The target was the Mannosyl-glycoprotein endo-beta-N-acetylglucosamidase-like domain-containing protein from Myroides.

Target sequence: MAFIAFEELDKYLDNASNYISERWADAKTVQDLFGMDLRILLTVSAVETGWGKFVKHNNYFGIKYAKNMEKQLITTTEYLSTPNAKFPEIISMTKVGDKYKYVVKDYFSVYPTPYDSFKGYYQFLSDNPRYKTALEYKNDPIRFFEEVAKAGYATAPNYASTLKQVFNSVNKRLP

Starting minibinder sequence: EETFLELLERARDPEEVRRFFEARGFEVRIKPQNENNDDLRRVIFELERDGFRFELDEFFPAP

Co-folded model of the target and the binder:
């Protein structure tokens, strides 16, 4: 029978703590420069990448390609009300109730470093007027999560509550 | 023998994590959470052994 030493449990088994430790400096730098609470940055990026497990090319926030950015092609699932949506590649489209489940490849931003992605999140929100109210709460994480969900950053009805739950996990693991 | 990190790279079912820890003497409770997007699902694991309790907060690919 194989045993794991208790000291190794905390190190190897807490993927959330490892992520927070690895990205803390990037989030802290953005906080110091722009006043966005580093816990917001760690929480949103954790939700978007599964504590970094699924990050691709340093896109920690799931930001889709914008003109004049480097890009990558990623497989993603979208539920849309139209059978006529355009994507760089459609792998499958299946009607599911009143919606169409698309499995597609689409363009997402590429960042040279994790820091560039964390800074890029703040810049994305700053450049888009629909997030103005959310940014007014950049140092109040709970209100930020409510407002960024209300602004439509993600359309899932549980987005704000998921952010708040993951935020609790971040707070339990802060250095 | 497979490490926990290697398991997490390939696991698509929270029950694989349960089996890993049960084989190592842990009691395991799985607490699924509400989904917030179509690509990932979040699962909380409560692990207990020798009177100590540990919580894991993990994401898996959506089915």
């Amino acid at each position: 029978m194989a045993f794991i030493a208790f000291e190794e449990l905390d190190k190897y088994l807490d993927n959330a703590s490892n992520y927070i430790s690895e990205r803390w400096a990037d989030a802290k730098t953005v906080q110091d420069l722009f006043g966005m609470d580093l816990r917001i940055l760690l929480t949103v990026s954790a939700v978007e990448t599964g504590w970094g497990k699924f990050v691709k090319h340093n896109n920690y926030f799931g930001i889709k390609y914008a003109k004049n950015m480097e890009k990558q092609l990623i497989t993603t699932t979208e539920y849309l009300s139209t059978p006529n949506a355009k994507f760089p590649e459609i792998i499958s489209m299946t009607k599911v109730g009143d919606k169409y489940k698309y499995v597609v490849k689409d363009y997402f931003s590429v960042y040279p470093t994790p820091y560039d992605s964390f800074k890029g999140y703040y810049q994305f929100l700053s450049d888009n007027p629909r997030y103005k109210t959310a940014l007014e709460y950049k140092n109040d994480p709970i209100r930020f999560f409510e407002e960024v969900a209300k602004a439509g950053y993600a359309t899932a009805p549980n987005y704000a509550s998921t952010l708040k739950q993951v935020f609790n996990s971040v707070n339990k693991r802060l250095p | 023998e497979e490490t926990f990190l290697e398991l997490l790279e390939r696991a698509r079912d929270p029950e694989e994590v349960r089996r890993f820890f049960e084989a190592r003497g842990f009691e395991v409770r799985i607490k699924p959470q509400n989904e917030n997007n179509d690509d990932l699902r979040r699962v909380i694991f409560e692990l207990e052994r020798d009177g100590f309790r540990f919580e894991l907060d993990e994401f898996f690919p959506a089915p």

Every structure and binding outcome described here was predicted by computation, and none was measured.

The first mutant changed the starting binder by Phe21Val and Phe54Asn, and by the model it was much less likely to bind. Phe54, on strand 3, had rested against target Phe6 and Leu9, while Phe21, in helix 2, grazed the same leucine. The mutant could not be placed reliably, perhaps because that hydrophobic patch had lost its aromatic cover.

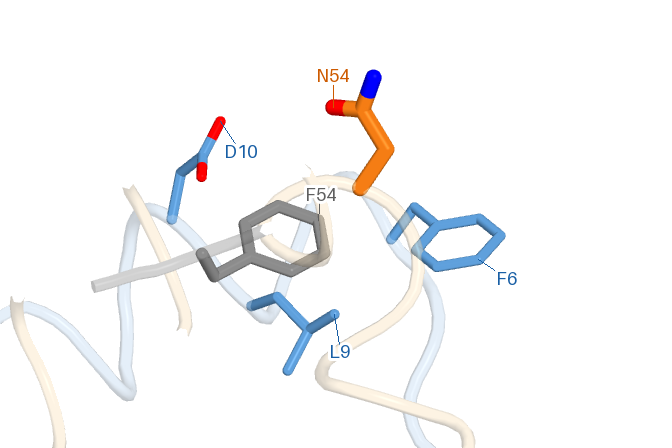
Phe54Asn laid onto the earlier pose, with the old side chain gray, the new one orange, and target Phe6, Leu9 and Asp10 blue. Here and below, any dashes link polar atoms that lie close in one sampled model; some don't hold up in repeat predictions, and the text doesn't count them.

The loop changes Asn34Ile and Asn36Met left the predicted likelihood of binding about the same. Both asparagines had only brushed the target, whereas Ile34 lay against target Asn158 and Met36 against target Val47 and Thr162. Binder Asp38 also gained a salt bridge to target Lys101. The extra contact brought no clear benefit, and the starting design remained the current lead.

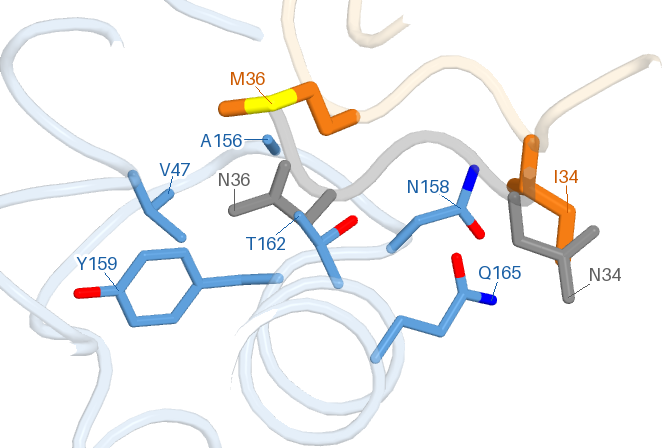
Asn36Met and Asn34Ile beside target Val47, Asn158 and Thr162.

With Arg24Ile and Glu58Arg, the model found binding less likely. Arg24, in helix 2, had made no lasting target contact, while Glu58, on strand 3, lay against target Asn15. That made the charge reversal the likelier cause, although there was no dependable structure to check.

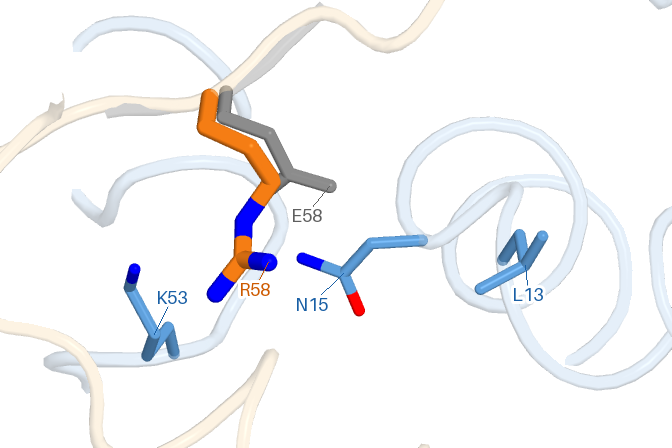
Glu58Arg laid onto the earlier pose, near target Leu13, Asn15 and Lys53.

Leu8Tyr with Phe59Arg made binding far less likely in the model. Phe59, on strand 3, had nestled among target Ala46, Val47, Gly50 and Trp51, whereas Leu8, in helix 1, only skimmed target Lys53. No convincing complex emerged, plausibly because a charged arginine was costly to bury in that largely nonpolar site.

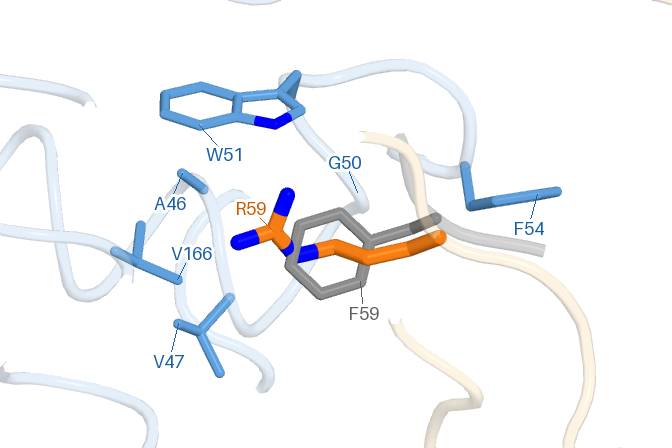
Phe59Arg laid onto the earlier pose, among target Ala46, Val47, Gly50 and Trp51.

The mutant carrying Asn34Pro and Phe52Glu was more likely to bind, by the model, and became the current lead. Like the asparagine, Pro34 touched the target only lightly, around Asn158 and Thr162. On strand 3, Glu52 gave up the phenylalanine's contact with target Phe6, and Asp57 gained a backbone hydrogen bond to target Asp14. Proline may have stiffened the loop, but the contacts did not show which change helped.

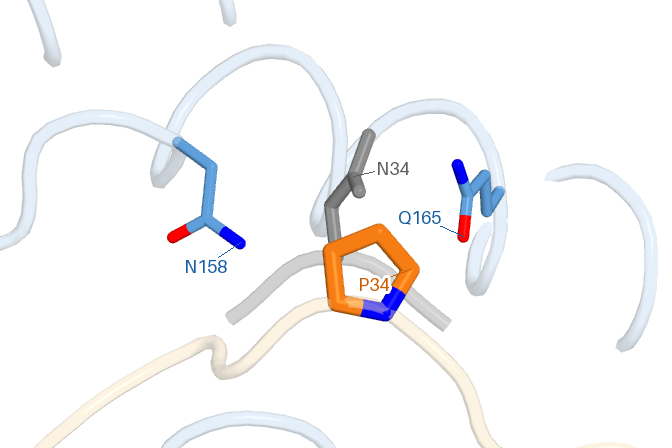
Asn34Pro beside target Asn158 and Gln165.

Adding Phe26Ile and Glu58Met to that lead lowered the modelled likelihood of binding. Loop residue 26 lost its contact with target Leu9. Glu58 had hydrogen-bonded to the side chain and backbone of target Asn15, while Met58 merely grazed target Lys53. Those bonds may have been worth more than relief from the nearby like charge of target Asp14.

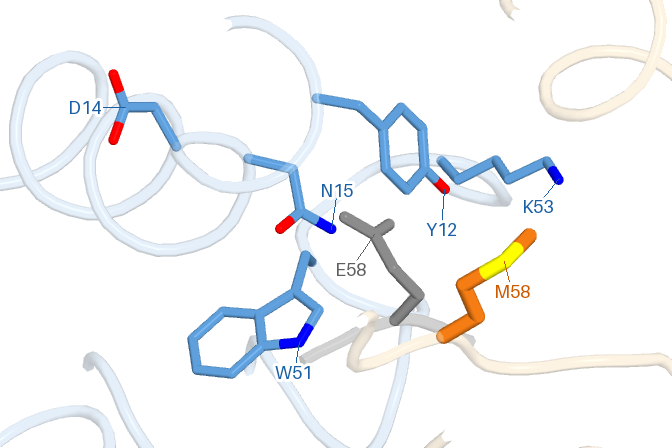
Glu58Met with target Asp14, Asn15 and Lys53.

Phe21Tyr and Phe54Tyr gave a mutant that the model judged much less likely to bind. Both phenylalanines had met target Leu9, Phe54 closely and Phe21 faintly, and the tyrosine version had no reliable placement. Since the rings were retained, the added hydroxyls were presumably too polar or too bulky, either at the interface or within the binder's fold.

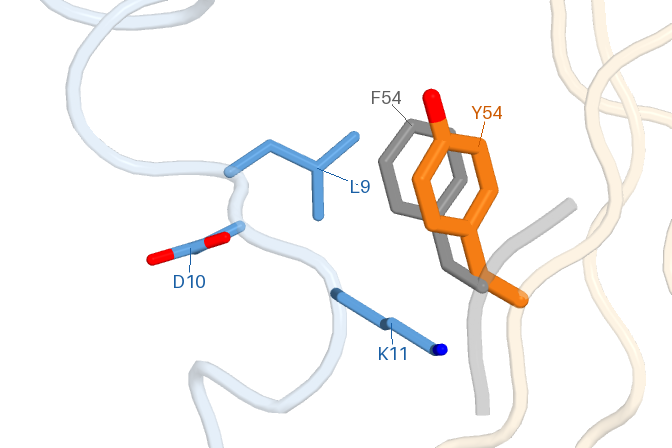
Phe54Tyr laid onto the earlier pose, near target Leu9, Asp10 and Lys11.

After Leu8Lys and Asp57Gly, predicted binding was far less likely. In the current lead, Leu8 sat against target Asp14. Asp57 leaned on target Trp51, hydrogen-bonded to target Ser169 and made backbone bonds to target Asp14 and Trp51. Glycine removed that side chain and may have loosened strand 3, but with no trustworthy complex, the lysine's share was unknown.

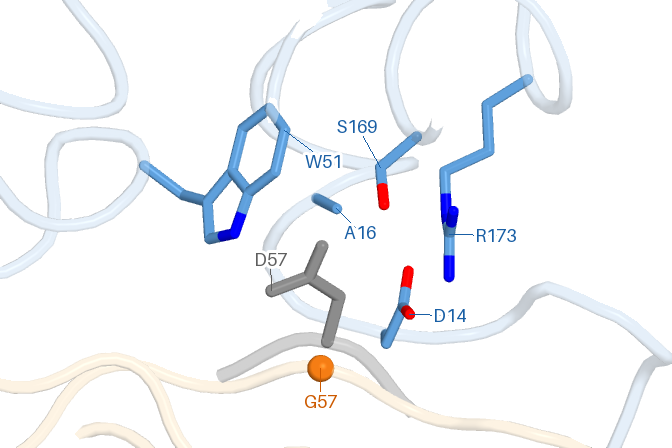
Asp57Gly laid onto the earlier pose, with target Asp14, Trp51 and Ser169.

The strand 3 pair Glu55Leu and Asp57Gln also left the binder much less likely to bind, by the model. Glu55 had formed salt bridges with target Lys172 and Arg173, which leucine could not make, and glutamine was perhaps too long for the spot beside target Trp51 and Ser169. Each change removed a negative charge, and the prediction settled on no credible arrangement.

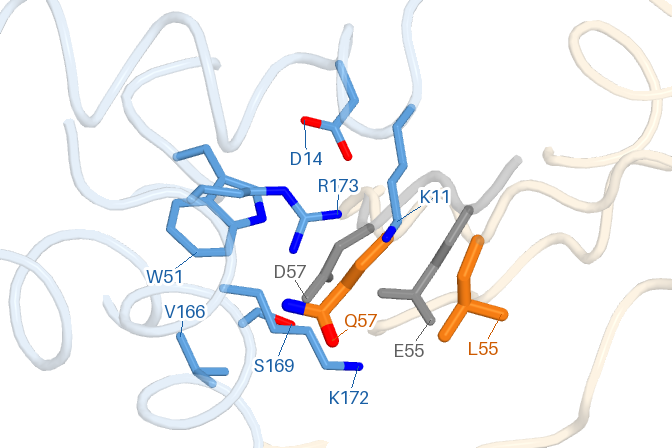
Asp57Gln and Glu55Leu laid onto the earlier pose, near target Trp51, Ser169, Lys172 and Arg173.

Asn36Asp combined with Asp57Phe sharply reduced the computed likelihood of binding. Asn36 had lain against target Thr162, and its replacement brought a charge there. Phenylalanine at 57 could not supply the aspartate's hydrogen bond to target Ser169 and may have crowded target Trp51. How this mutant would sit remained uncertain.

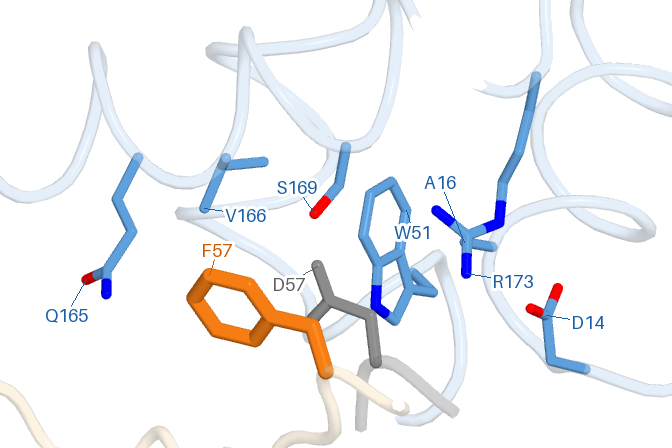
Asp57Phe with target Asp14, Trp51, Ser169 and Arg173.

Glu35Ala and Asn36Gly made the binder much more likely to bind, by the model, and both were carried forward in the current lead. Residue 35 lost a backbone hydrogen bond to target Asn158, and both new residues only brushed the surface. Their neighbour Asn37, however, now hydrogen-bonded to the backbone of target Val47 and Glu48. The smaller residues probably let the loop adopt a better-fitting shape, outweighing binder Arg42's loss of packing with target Gln165 and of its bond to target Ser169.

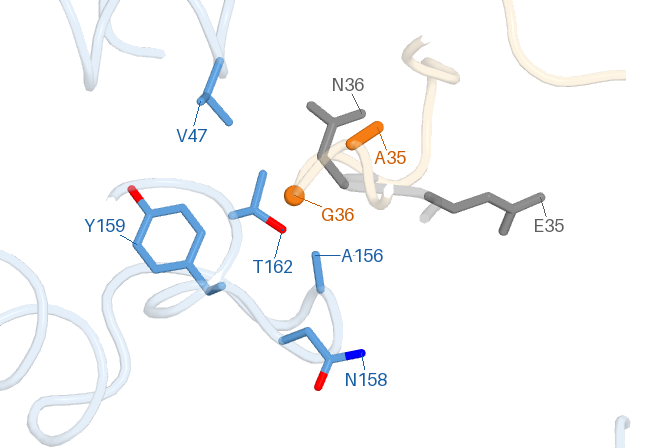
Asn36Gly and Glu35Ala beside target Val47, Asn158 and Thr162.

Against this lead, a mutant with Leu8Phe and Gly36Asp was predicted to be far less likely to bind. Phe8 stayed on target Asp14 but lacked the backbone bond to target Asn15. Asp36 pressed closer to target Ala156, Tyr159 and Thr162, yet binder Asn37 lost its bonds to the target backbone. The loop's shape seemed to matter more than contact from residue 36 itself.

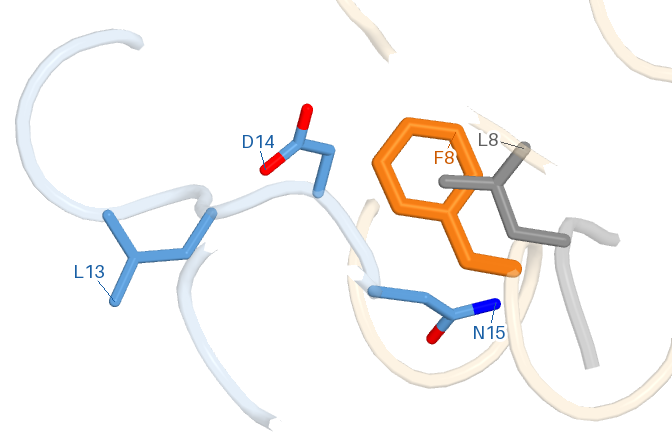
Leu8Phe next to target Leu13, Asp14 and Asn15.

Leu5Ala and Phe59Leu together made binding much less likely, according to the model. Leu5, in helix 1, had covered target Leu13, and Phe59 had filled the site by target Val47 and Trp51. Both replacements were nonpolar but smaller, and no reliable complex resulted, suggesting that size or shape mattered at one or both positions.

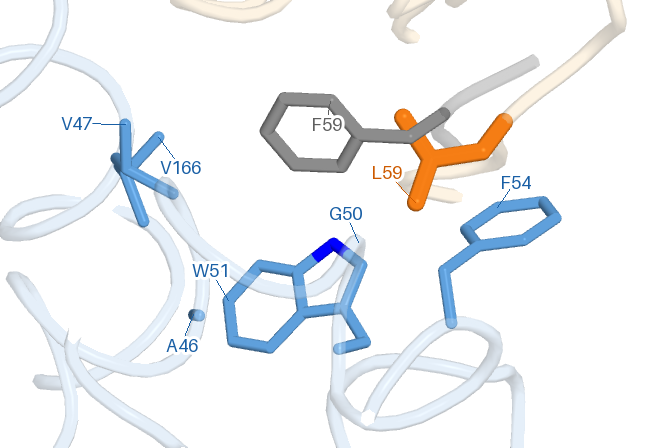
Phe59Leu among target Ala46, Val47, Gly50 and Trp51.

With Asp38Tyr and Arg42Asn, the modelled chance of binding fell steeply. In the loop, Tyr38 kept the aspartate's contacts with target Thr77, Tyr79 and Ala156 and added Pro157. On strand 2, Asn42 still bonded to target Gln165 but no longer reached target Val166. Farther away, binder Leu8 and Ala11 lost backbone bonds to target Asn15 and Lys53, so the cost may have spread across the interface.

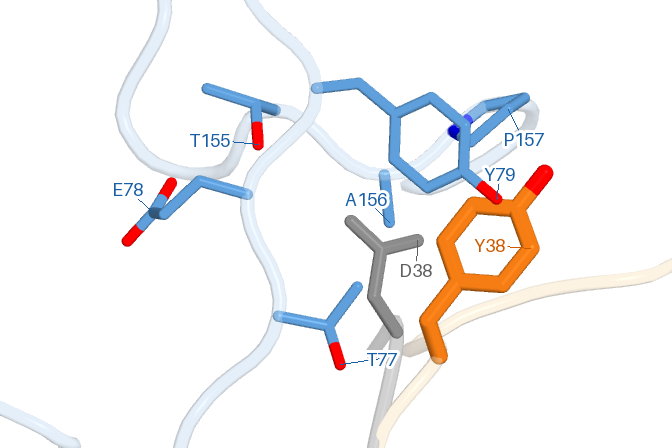
Asp38Tyr with target Thr77, Tyr79, Ala156 and Pro157.

The Phe4Ala and Ala35Asp mutant was about as likely to bind as the current lead, by the model, and was not kept. In helix 1, Phe4 had covered target Leu9 and Leu13, whereas Ala4 scarcely reached the former. Asp35 gained backbone hydrogen bonding to target Asn158. Either the effects cancelled or neither mattered much.

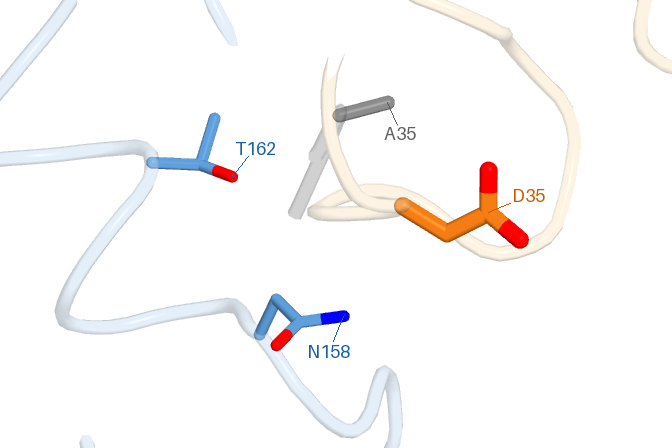
Ala35Asp beside target Asn158 and Thr162.

Pairing Gly36Phe with Arg42Asn made predicted binding far less likely. Phe36 lay against target Asn158, but binder Asn37 lost its bonds to target Val47 and Glu48, as it had alongside Asp36. Asn42 again held target Gln165 while giving up Val166. Both the glycine's flexibility and the arginine's reach may have been missed.

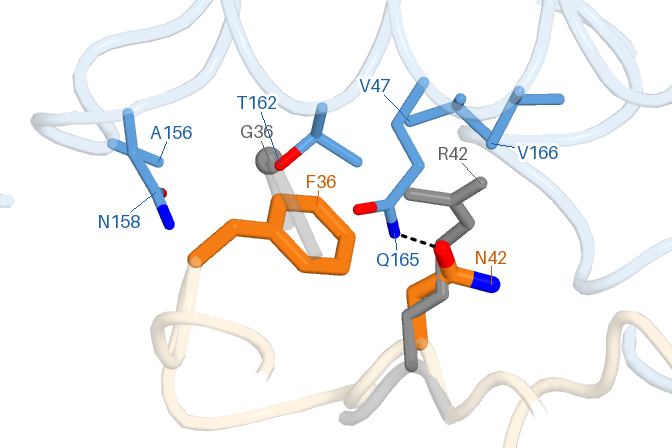
Gly36Phe and Arg42Asn, with the old binder laid onto the new pose, near target Val47, Asn158, Gln165 and Val166.

For Pro34Gln with Glu58Lys, the model put binding as much less likely. Gln34 settled against target Asn158, but Lys58 lost the glutamate's hydrogen bonds to target Asn15, and binder Leu8 and Ala11 lost backbone bonds too. A positive charge near target Asp14 might have seemed attractive, yet the arginine, methionine and lysine mutants all suggested that glutamate's fit with target Asn15 counted for more.

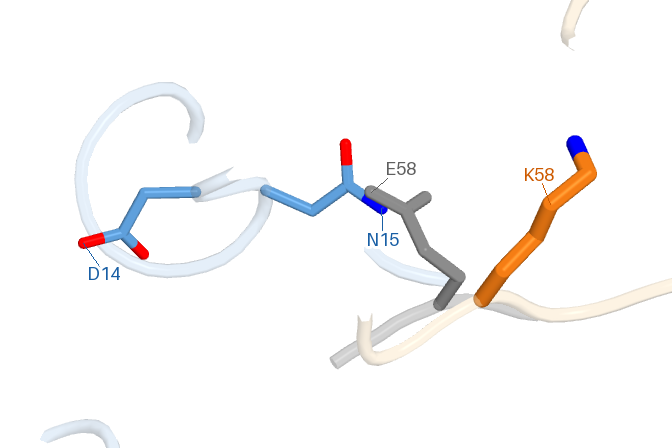
Glu58Lys next to target Asp14 and Asn15.

Glu52Gly and Asp57Val yielded a binder far less likely to bind, by the model. Glu52, which in the current lead lay against target Phe6, gave way to a glycine that only skimmed target Ala2. Val57 kept the backbone bond to target Trp51 but lost the packing there and the bond to target Ser169, and the binder shifted position. Valine generally suits strands, so the aspartate's polar side chain may have been what was missing, although Gly52 could also have weakened the strand.

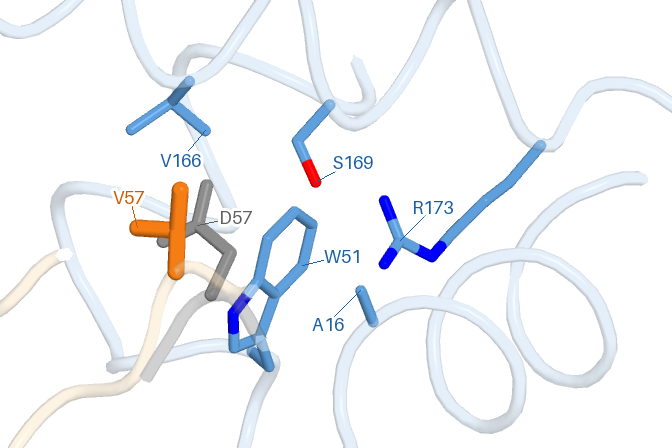
Asp57Val with target Trp51, Ser169 and Arg173.

Phe4Ala and Glu9Gln, both in helix 1, made binding more likely in the model, and this mutant became the current lead. Ala4 met target Tyr12 in place of Leu9 and Leu13, while Gln9 lightly touched target Asn15, Asn18 and Lys53. Binder Leu5 gained contact with target Asn18, and binder Arg12 no longer sat near the like charge of target Lys53, though binder Glu55 lost its salt bridge to target Arg173. The helix may have seated better, but neither change was tested alone.

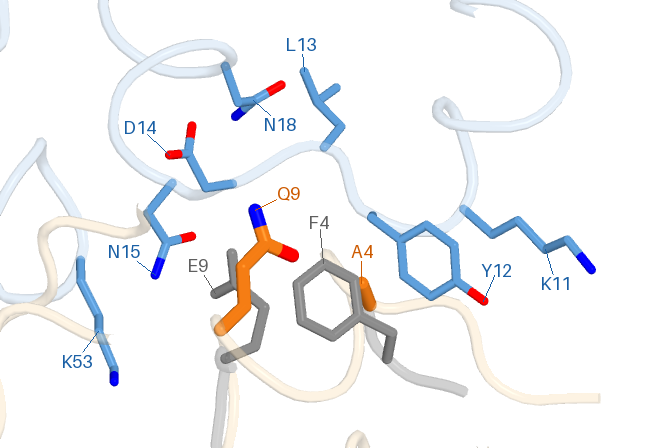
Phe4Ala and Glu9Gln near target Tyr12, Leu13, Asn15, Asn18 and Lys53.

That mutant was the best design overall and, by the model, much more likely to bind than the start. It carried Phe4Ala, Glu9Gln, Asn34Pro, Glu35Ala, Asn36Gly and Phe52Glu.

Final sequence: EETALELLQRARDPEEVRRFFEARGFEVRIKPQPAGNDDLRRVIFELERDGERFELDEFFPAP

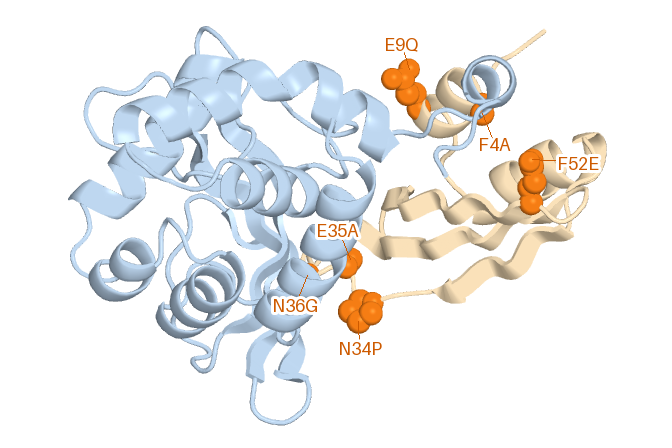
The whole final complex, with the target pale blue, the binder pale orange and the side chains that differ from the start as orange spheres.

Because the changes came in pairs, the preferences at single positions remained inferences. The predictions favored an interface carried by binder strand 3, with Phe54 against target Leu9 and Phe59 among target Ala46, Val47, Gly50 and Trp51. Between those rings they favored acidic side chains: Glu55 paired with target Lys172, Asp57 fitted to target Trp51 and Ser169, and Glu58 bonded to target Asn15. Support came from binder Leu5 and Leu8 along target Leu13 to Asn15, and from the long binder Arg42 reaching target Gln165 and Val166. In the binder's loop, they favored Pro34 and a glycine at 36, with Asn37 bonded to the target backbone.

The predictions argued against polar replacements at binder position 54, a smaller or charged residue at 59, replacing the acids at 57 and 58, and adding a side chain back at 36. The binder's aromatic rings at 4 and 52 appeared dispensable, and extra contact from bulkier loop residues did not go with a higher predicted likelihood of binding.